Side-chain swaps in a minibinder against the tautomerase PptA

The site on PptA, a phenylpyruvate tautomerase of the 4-oxalocrotonate tautomerase family from Pseudomonadota, mixes aromatic and aliphatic side chains with polar groups and exposed backbone. A binder has to cover the nonpolar surface without leaving those polar groups cut off from both water and hydrogen-bond partners.

Target sequence: MPLYLCNARPGAVSDTAKAQIAGDITRIHCEATGAPPAFVHVFFFEDGLAPDIGEGTIALYGNIRRGRTDAQKDQIKADMRHAVHQRTNVPLDGIGMSLQDVPASWVMEGGDIMPEPGEEAAWLVAHEAKVAAAKSA

Starting minibinder, 77 residues: SKAEKRAARKLKKFVKKLRKMENLSDKAEKAIDKAEKAAKKGSISASDLGSMLGELYYAMQDKVQEFLAAMQKVFLQ

Predicted complex (target, then binder):
Amino acid sequence: MPLYLCNARPGAVSDTAKAQIAGDITRIHCEATGAPPAFVHVFFFEDGLAPDIGEGTIALYGNIRRGRTDAQKDQIKADMRHAVHQRTNVPLDGIGMSLQDVPASWVMEGGDIMPEPGEEAAWLVAHEAKVAAAKSA
Amino acid sequence: SKAEKRAARKLKKFVKKLRKMENLSDKAEKAIDKAEKAAKKGSISASDLGSMLGELYYAMQDKVQEFLAAMQKVFLQ
């Protein structure tokens, strides 16, 4: 399940924009990977400790299962930075992003086993059942 | 820097919360040990903190709701 972090200067991202950005990040991630929307978590910090905003205004961090080309990852980052720009009017030069590859060792040893490419639909059915059961418990 | 020292202290606090969780997997315990060693250095960059949070998150996907609650409590206060 991917984790996205959005760290911004205070006032740069309204509460409305947070909801819109979380939706956009989820859509872009799921379109690129076939992952179900319920698996994507987006977390917002204001002047938080990570990721580093640096000289900019907003910094994004995300993680994605390895196996994508650099071009595919560059497109995901570009789309997410653009979505944040659209929701906040912060110039693209003020929006940074890193996208970390998740090695197989993180997934297979530390949590639910991620599906092999082509097995996502069956895995999703099982995972949604687990999530529903956890919420009801 | 002062920000990097604060980040290490927050990471240490976060690690303590994670260790208190029941039924931690071997992978989760190893990731937590790695994060604790990093925090004990007394300073961590924002980039390294972000990557460490990502690694911990993936190591603890069987406890994702508890993980997110702990992260909110430590890093959003």

All structures and effects on binding described here come from a structure prediction model, so they are plausible estimates and not measurements.

The starting design meets the target mainly through its third and fourth helices. Every swap names a binder residue and is made in the working design, the best so far, which is initially the starting sequence.

1. Gln61Gly/Val64Thr changes the loop after helix 3 and a nearby position in helix 4. Both original residues touch target Met1, and Gln61 also hydrogen bonds to its backbone. The pair is predicted to impair binding. No reliable placement of the binder emerges, so the new contacts are unknown. Glycine removes a side chain and threonine makes a nonpolar contact more polar, and either could be responsible.

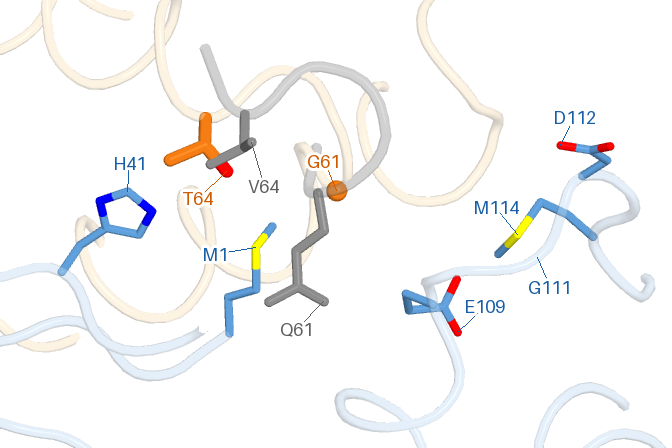
Gln61Gly/Val64Thr, with old side chains in gray, new ones in orange, and target residues, including Met1, His41 and Met114, in blue. Here and below, any dashes link polar atoms that lie close in one sampled model; the discussion ignores those that don't recur across predictions.

2. Leu49Phe/Leu68Ile alters two binder leucines: Leu49 in helix 3, which lies against target Leu49 and Ala50, and Leu68 in helix 4, which rests on target His41 and Phe43. Affinity is expected to fall, and the modelled complex becomes uncertain. Both swaps preserve hydrophobicity, which suggests that size or branching matters at one or both positions.

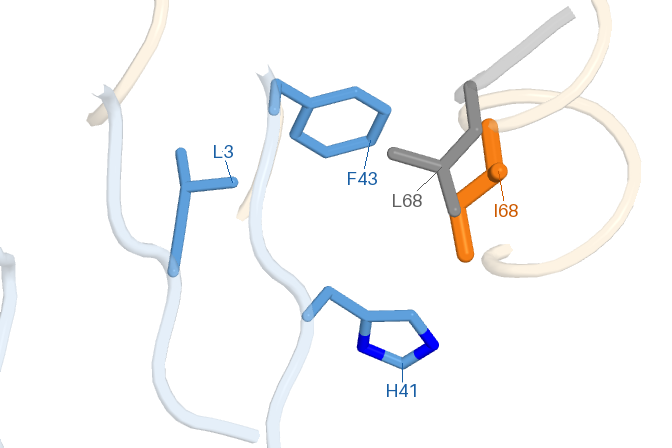
Leu68Ile beside target Leu3, His41 and Phe43.

3. Lys10Tyr replaces a helix 1 lysine that leans on target Leu49. The swap is predicted to impair binding and leaves the binder's position unresolved. A rigid ring may be a poor substitute for the flexible methylene chain of lysine, although there are no dependable contacts to confirm this.

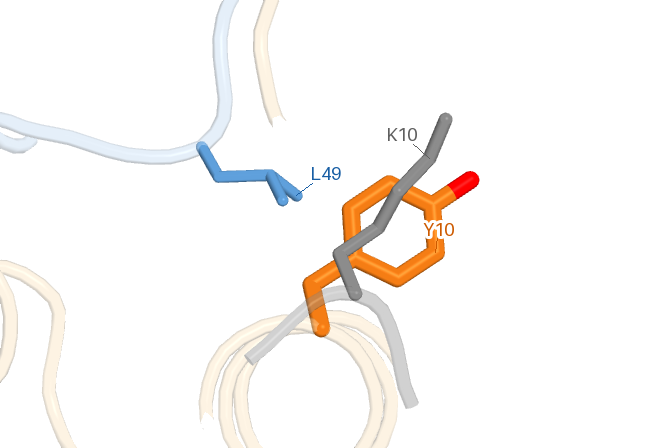
Lys10Tyr next to target Leu49.

4. Asp62Glu lengthens an acidic loop residue that has no consistent contact with the target. Predicted binding is essentially unchanged, and the swap is not kept. Glu62 also finds no lasting partner, which probably explains the tolerance. Elsewhere, binder Lys27 gains a hydrogen bond to the backbone of target Trp106, without evident benefit.

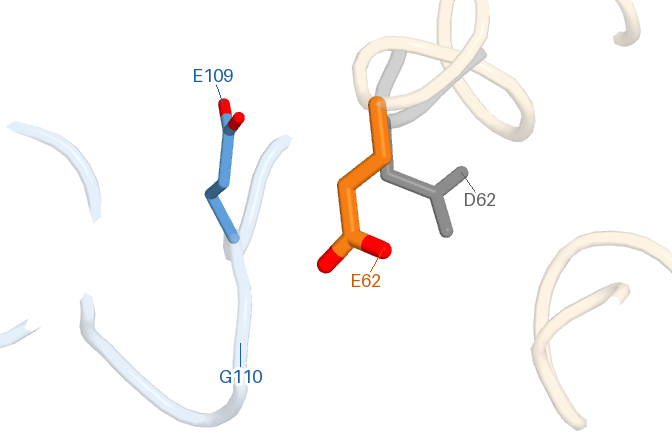
Asp62Glu with target Glu109 and Gly110.

5. Met71Trp puts an indole in helix 4, where methionine contacts target Phe43. This design is expected to reduce affinity, and it yields no trustworthy bound structure. Methionine can bend to fit an aromatic surface, whereas tryptophan may be too bulky and stiff for the space.

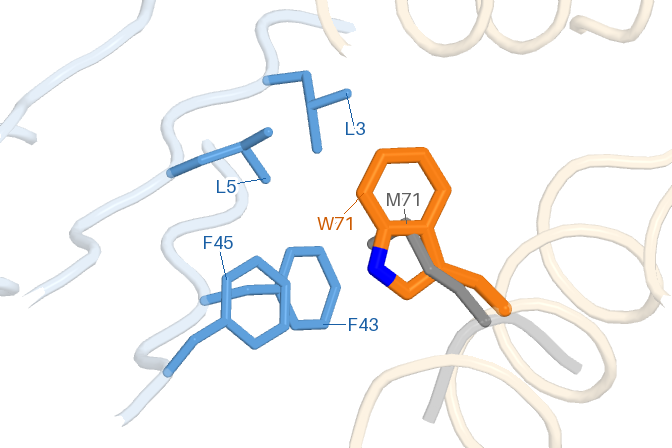
Met71Trp among target Leu3, Leu5, Phe43 and Phe45.

6. Glu55Phe exchanges a helix 3 glutamate, which lies along target Trp106, for an aromatic residue. Weaker binding is predicted. The binder cannot be placed with confidence, so there is no evidence that the rings stack. The position may be better served by a flexible side chain whose charged tip can stay in water.

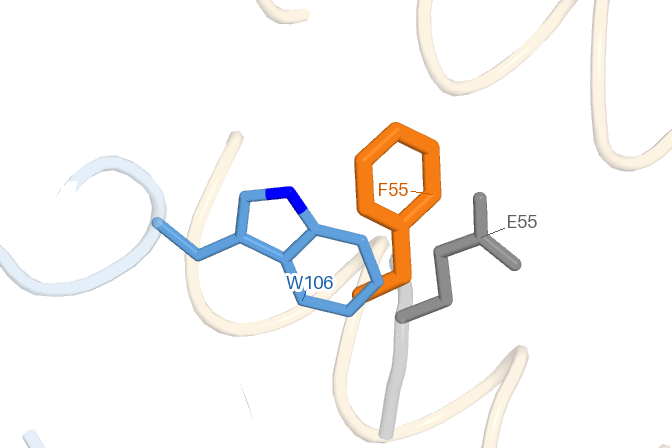
Glu55Phe alongside target Trp106.

7. Ala46His enlarges a helix 3 residue whose methyl group meets target Asp52. The change is predicted to impair binding, and the bound arrangement is poorly defined. An imidazole may crowd this target loop. The starting sequence is still the working design.

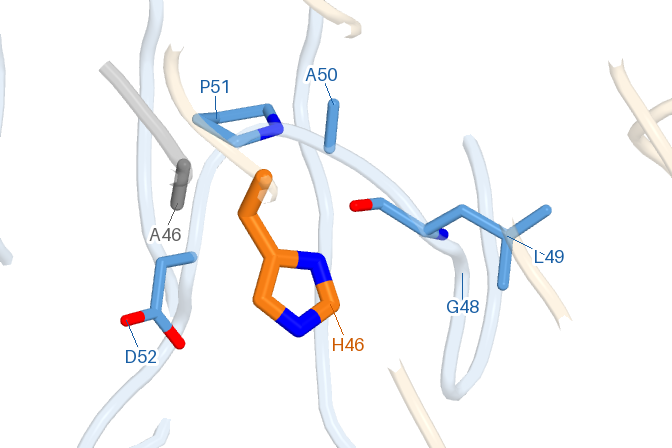
Ala46His by the target loop from Gly48 to Asp52.

8. Gly50Gln/Gln61Ile changes a helix 3 glycine that only grazes target Ala50 and Tyr61, together with the loop glutamine that hydrogen bonds to the backbone of target Met1. The pair is expected to enhance affinity greatly, and this becomes the working design. Gln50 reaches target Pro51 and Tyr61 and hydrogen bonds to target Ser98, while Ile61 gives up the backbone bond but stays against target Met1. Binder Ala46 gains contact with target Ala50, and binder Leu68 loses contact with target Phe43. Filling vacant space at position 50 and offering methionine a nonpolar neighbor at position 61 could both help, but their shares cannot be separated.

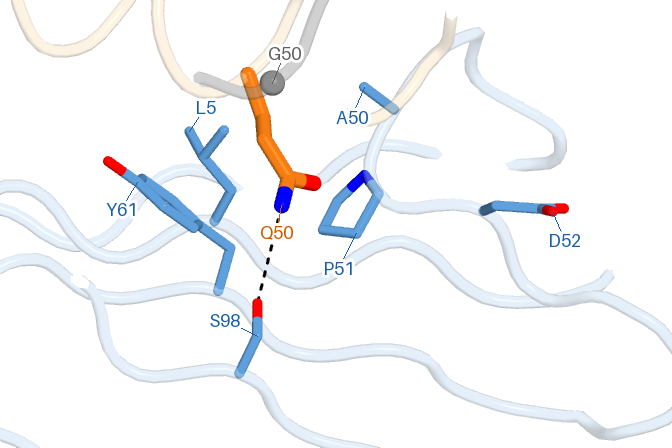
Gly50Gln with target Ala50, Pro51, Tyr61 and Ser98.

9. Ile61Gln/Gln72Asp restores glutamine where isoleucine touches target Met1, and replaces a helix 4 glutamine that rests on target Phe43. A large loss of affinity is predicted. Gln61 recovers its hydrogen bond to the target Met1 backbone but does not pack against that residue, and Asp72 makes no sustained contact, although binder Leu68 returns to target Phe43. Lost packing at either swapped position may be the cause, so this design does not isolate the value of Ile61.

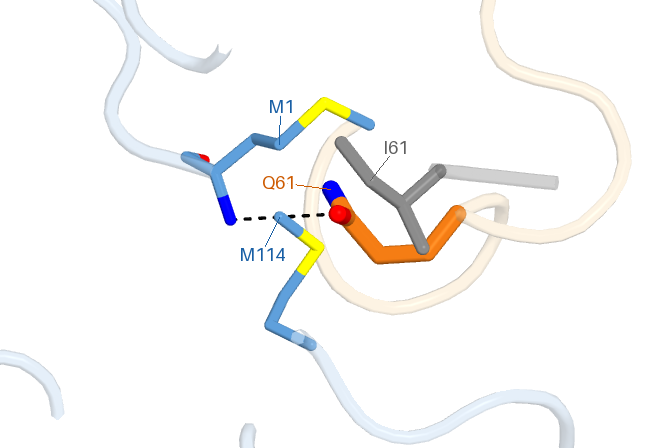
Ile61Gln near target Met1 and Met114.

10. Lys27Arg/Tyr57Phe makes two conservative swaps. Lys27 in helix 2 touches target Trp106 and Glu109 and hydrogen bonds to the Trp106 backbone. Tyr57 in helix 3 sits against target Met1, Pro2, Leu3 and His41, hydrogen bonding to His41 and to the backbone of Met1 and Pro2. Together the swaps are predicted to impair binding severely. Phe57 keeps the packing but none of the hydrogen bonds, while Arg27 holds target Trp106 and loses Glu109. The missing hydroxyl is a likely cause, though arginine may contribute.

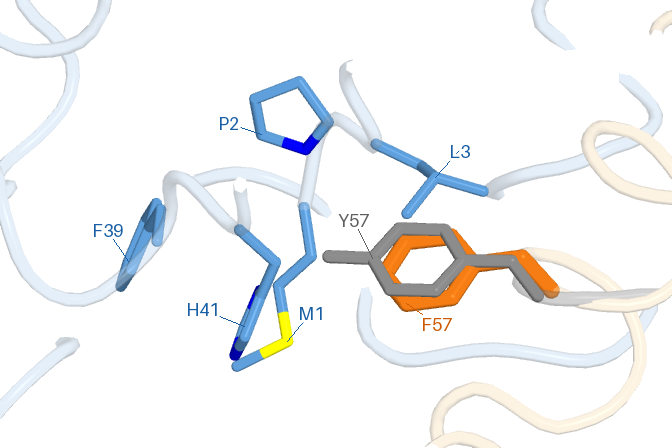
Tyr57Phe amid target Met1, Pro2, Leu3, Phe39 and His41.

11. Val64Asn places an amide in helix 4, where valine now contacts target His41. Expected affinity drops sharply. Asn64 only brushes target Met1, binder Tyr57 loses its hydrogen bonds to target His41 and the Met1 backbone, and binder Lys27 separates from target Glu109. Valine may therefore support the geometry around the tyrosine as well as make its own contact. A preference for a nonpolar residue here also fits design 1.

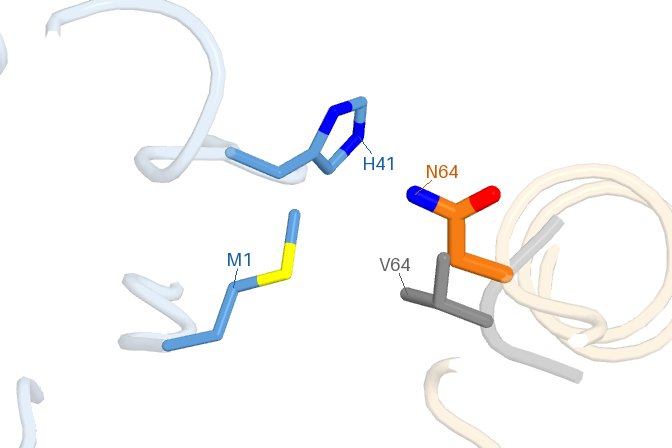
Val64Asn beside target Met1 and His41.

12. Ala3Leu/Ile61Ala enlarges a helix 1 residue at the fringe of target Leu49 and shortens the loop residue lying on target Met1. Binding is predicted to stay about the same, and neither swap is carried forward. Leu3 remains peripheral and Ala61 still touches target Met1, although binder Tyr57 loses its bond to that residue's backbone. Unless the swaps offset each other, a small nonpolar side chain seems sufficient at position 61.

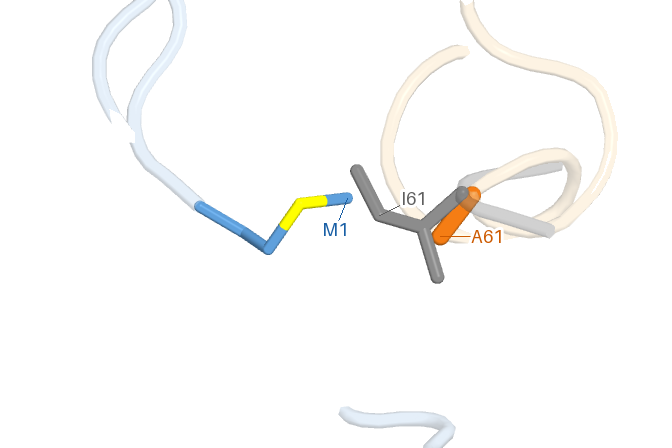
Ile61Ala next to target Met1.

13. Ser51Val/Gln72Arg replaces a helix 3 serine that hydrogen bonds to target Gln100 and the glutamine lying on target Phe43. Little change in affinity is expected, so the working design stands. Val51 contacts target Trp106 instead, Arg72 stays on target Phe43, and binder Gln50 loses its bond to target Ser98. New nonpolar contact may balance the lost hydrogen bonds, and arginine, unlike aspartate, appears long enough to lie along the ring.

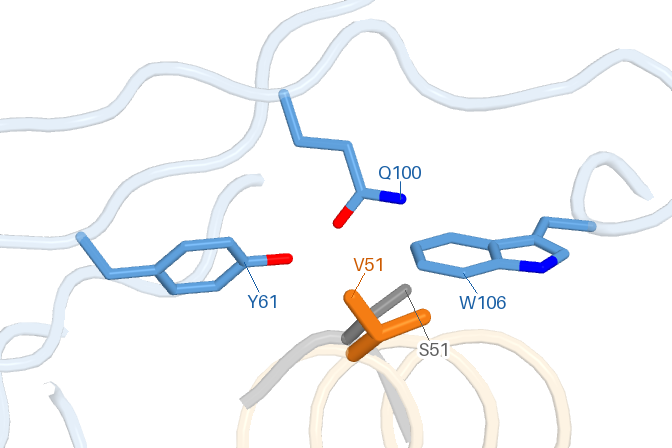
Ser51Val with target Tyr61, Gln100 and Trp106.

14. Gln50His substitutes a ring for the glutamine that touches target Pro51 and Tyr61 and bonds to target Ser98. It is predicted to impair binding heavily, and no convincing complex forms in the model. Because design 13 tolerates losing the Ser98 bond, the likelier problem is shape: histidine may not fit the space that a slender, flexible glutamine occupies.

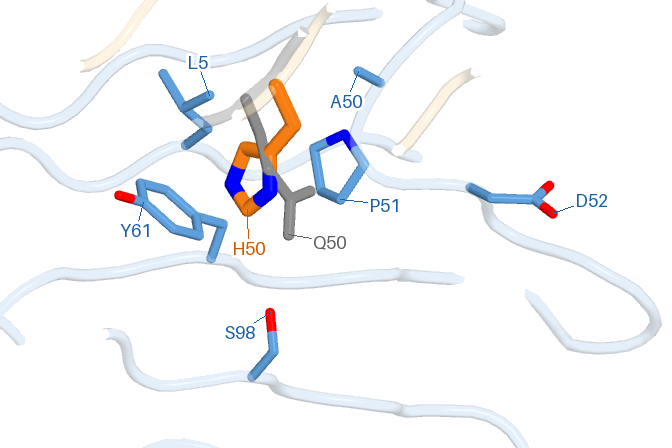
Gln50His among target Leu5, Pro51, Tyr61 and Ser98.

15. Ser45Pro changes the loop residue just ahead of helix 3, which has no persistent target contact. The predicted effect on binding is negligible, and serine is retained. Pro45 likewise stays clear of the target. Proline is often accommodated at the start of a helix, which may explain the result.

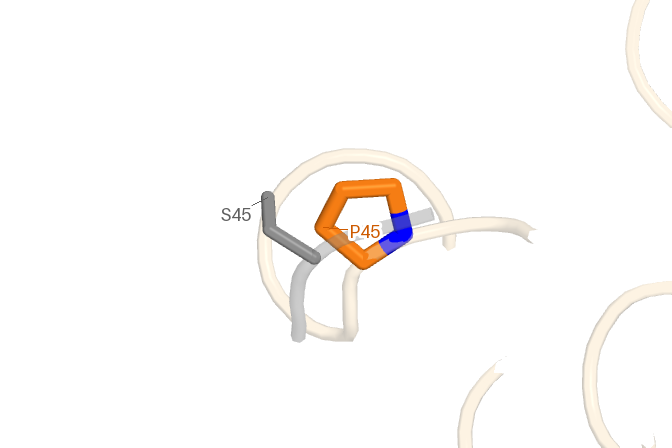
Ser45Pro, with no target residue close enough to be drawn.

16. Gly54Tyr adds a large side chain to helix 3, where glycine lightly approaches target Leu3, Tyr61, Asn63 and Trp106. The swap is expected to reduce affinity substantially. Tyr54 contacts target Leu3, Leu5, Tyr61 and Asn63 and hydrogen bonds to the backbone of Leu3 and Tyr61. However, binder Ala46 leaves target Ala50, and binder Gln50 and Ser51 lose their bonds to target Ser98 and Gln100. The ring probably makes its own contacts at the cost of displacing the helix.

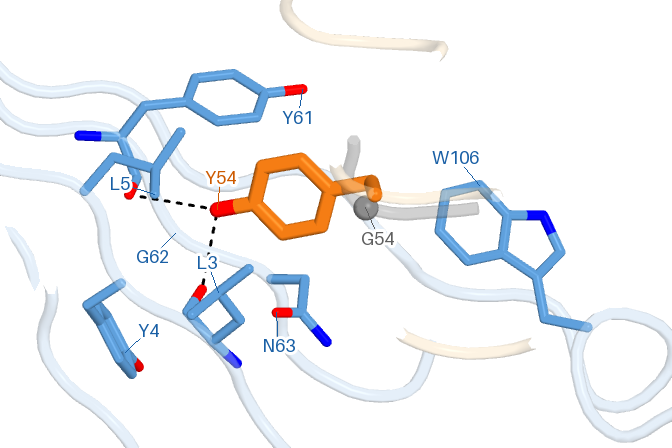
Gly54Tyr with target Leu3, Leu5, Tyr61, Asn63 and Trp106.

17. Leu53Phe enlarges a helix 3 leucine that only skims target Leu3 and Leu5. The swap is predicted to improve binding and joins the working design. Phe53 settles against target Leu5 and Phe45, binder Leu68 regains target Phe43, and binder Tyr58 loses contact with target Val107. The ring plausibly fills a hydrophobic gap over the target's strands that leucine leaves partly open.

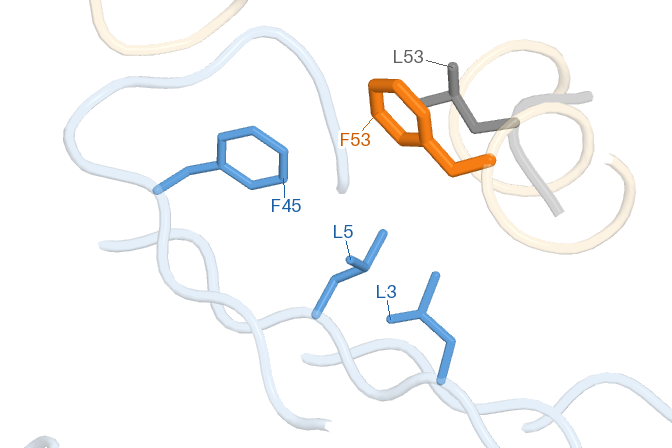
Leu53Phe beside target Leu3, Leu5 and Phe45.

18. Phe53Glu puts a carboxylate in place of the ring that contacts target Leu5 and Phe45. Predicted binding is far weaker, and the binder has no dependable placement. Removing the ring and bringing a charge against nonpolar side chains are both likely to be costly. This fits the predicted order at this position, with phenylalanine ahead of leucine and glutamate faring poorly.

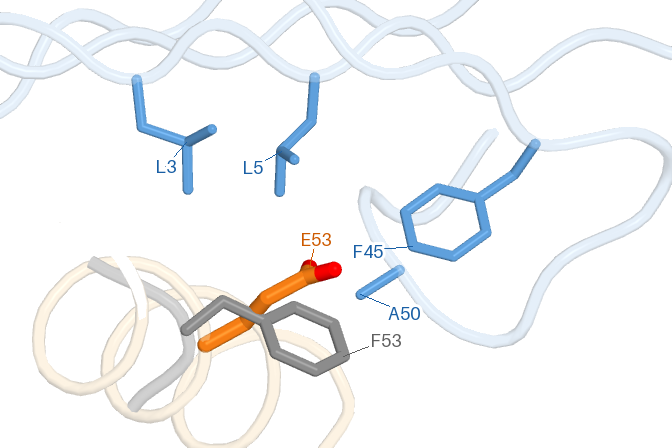
Phe53Glu laid onto the earlier design's pose, with target Leu3, Leu5, Phe45 and Ala50.

The best design overall is design 17, which carries Gly50Gln/Leu53Phe/Gln61Ile. It is expected to bind far better than the starting design, and its interface is modelled with confidence.

Final sequence: SKAEKRAARKLKKFVKKLRKMENLSDKAEKAIDKAEKAAKKGSISASDLQSMFGELYYAMIDKVQEFLAAMQKVFLQ

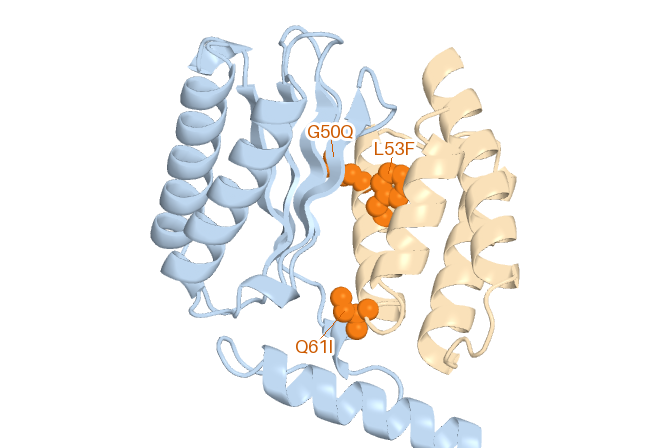
The final complex, with the target in pale blue, the binder in pale orange, and the side chains that differ from the start as orange spheres.

The predictions favor a binder that covers the target's nonpolar strand surface with closely fitting side chains. Phenylalanine suits binder position 53, over target Leu5 and Phe45, while binder Leu68, Met71, Phe75 and Leu76 extend the cover across target His41, Phe43 and Phe45. At position 72, a long side chain such as glutamine or arginine maintains contact. Near the target's N-terminus, the favored binder residues are valine at 64 and, on the evidence of paired swaps only, isoleucine or alanine at 61.

The preferred polar residues are glutamine at binder position 50, reaching target Pro51, Tyr61 and Ser98, and probably tyrosine at 57, which in the final model hydrogen bonds to target His41 and the backbone of Pro2 and Phe39. Binder Tyr58 also spans target Met1, Val102, Trp106 and Met114, although no swap tests it. Binder loop positions 45 and 62 tolerate the swaps tried but offer no predicted gain.

The predictions argue against a negative charge at binder position 53, asparagine at 64, histidine at 50 and a bulky ring at 54, as well as the rings tried at 10, 46, 55 and 71. Added bulk appears to be favored only where it fills a gap with matching chemistry and leaves helix 3 seated on the target.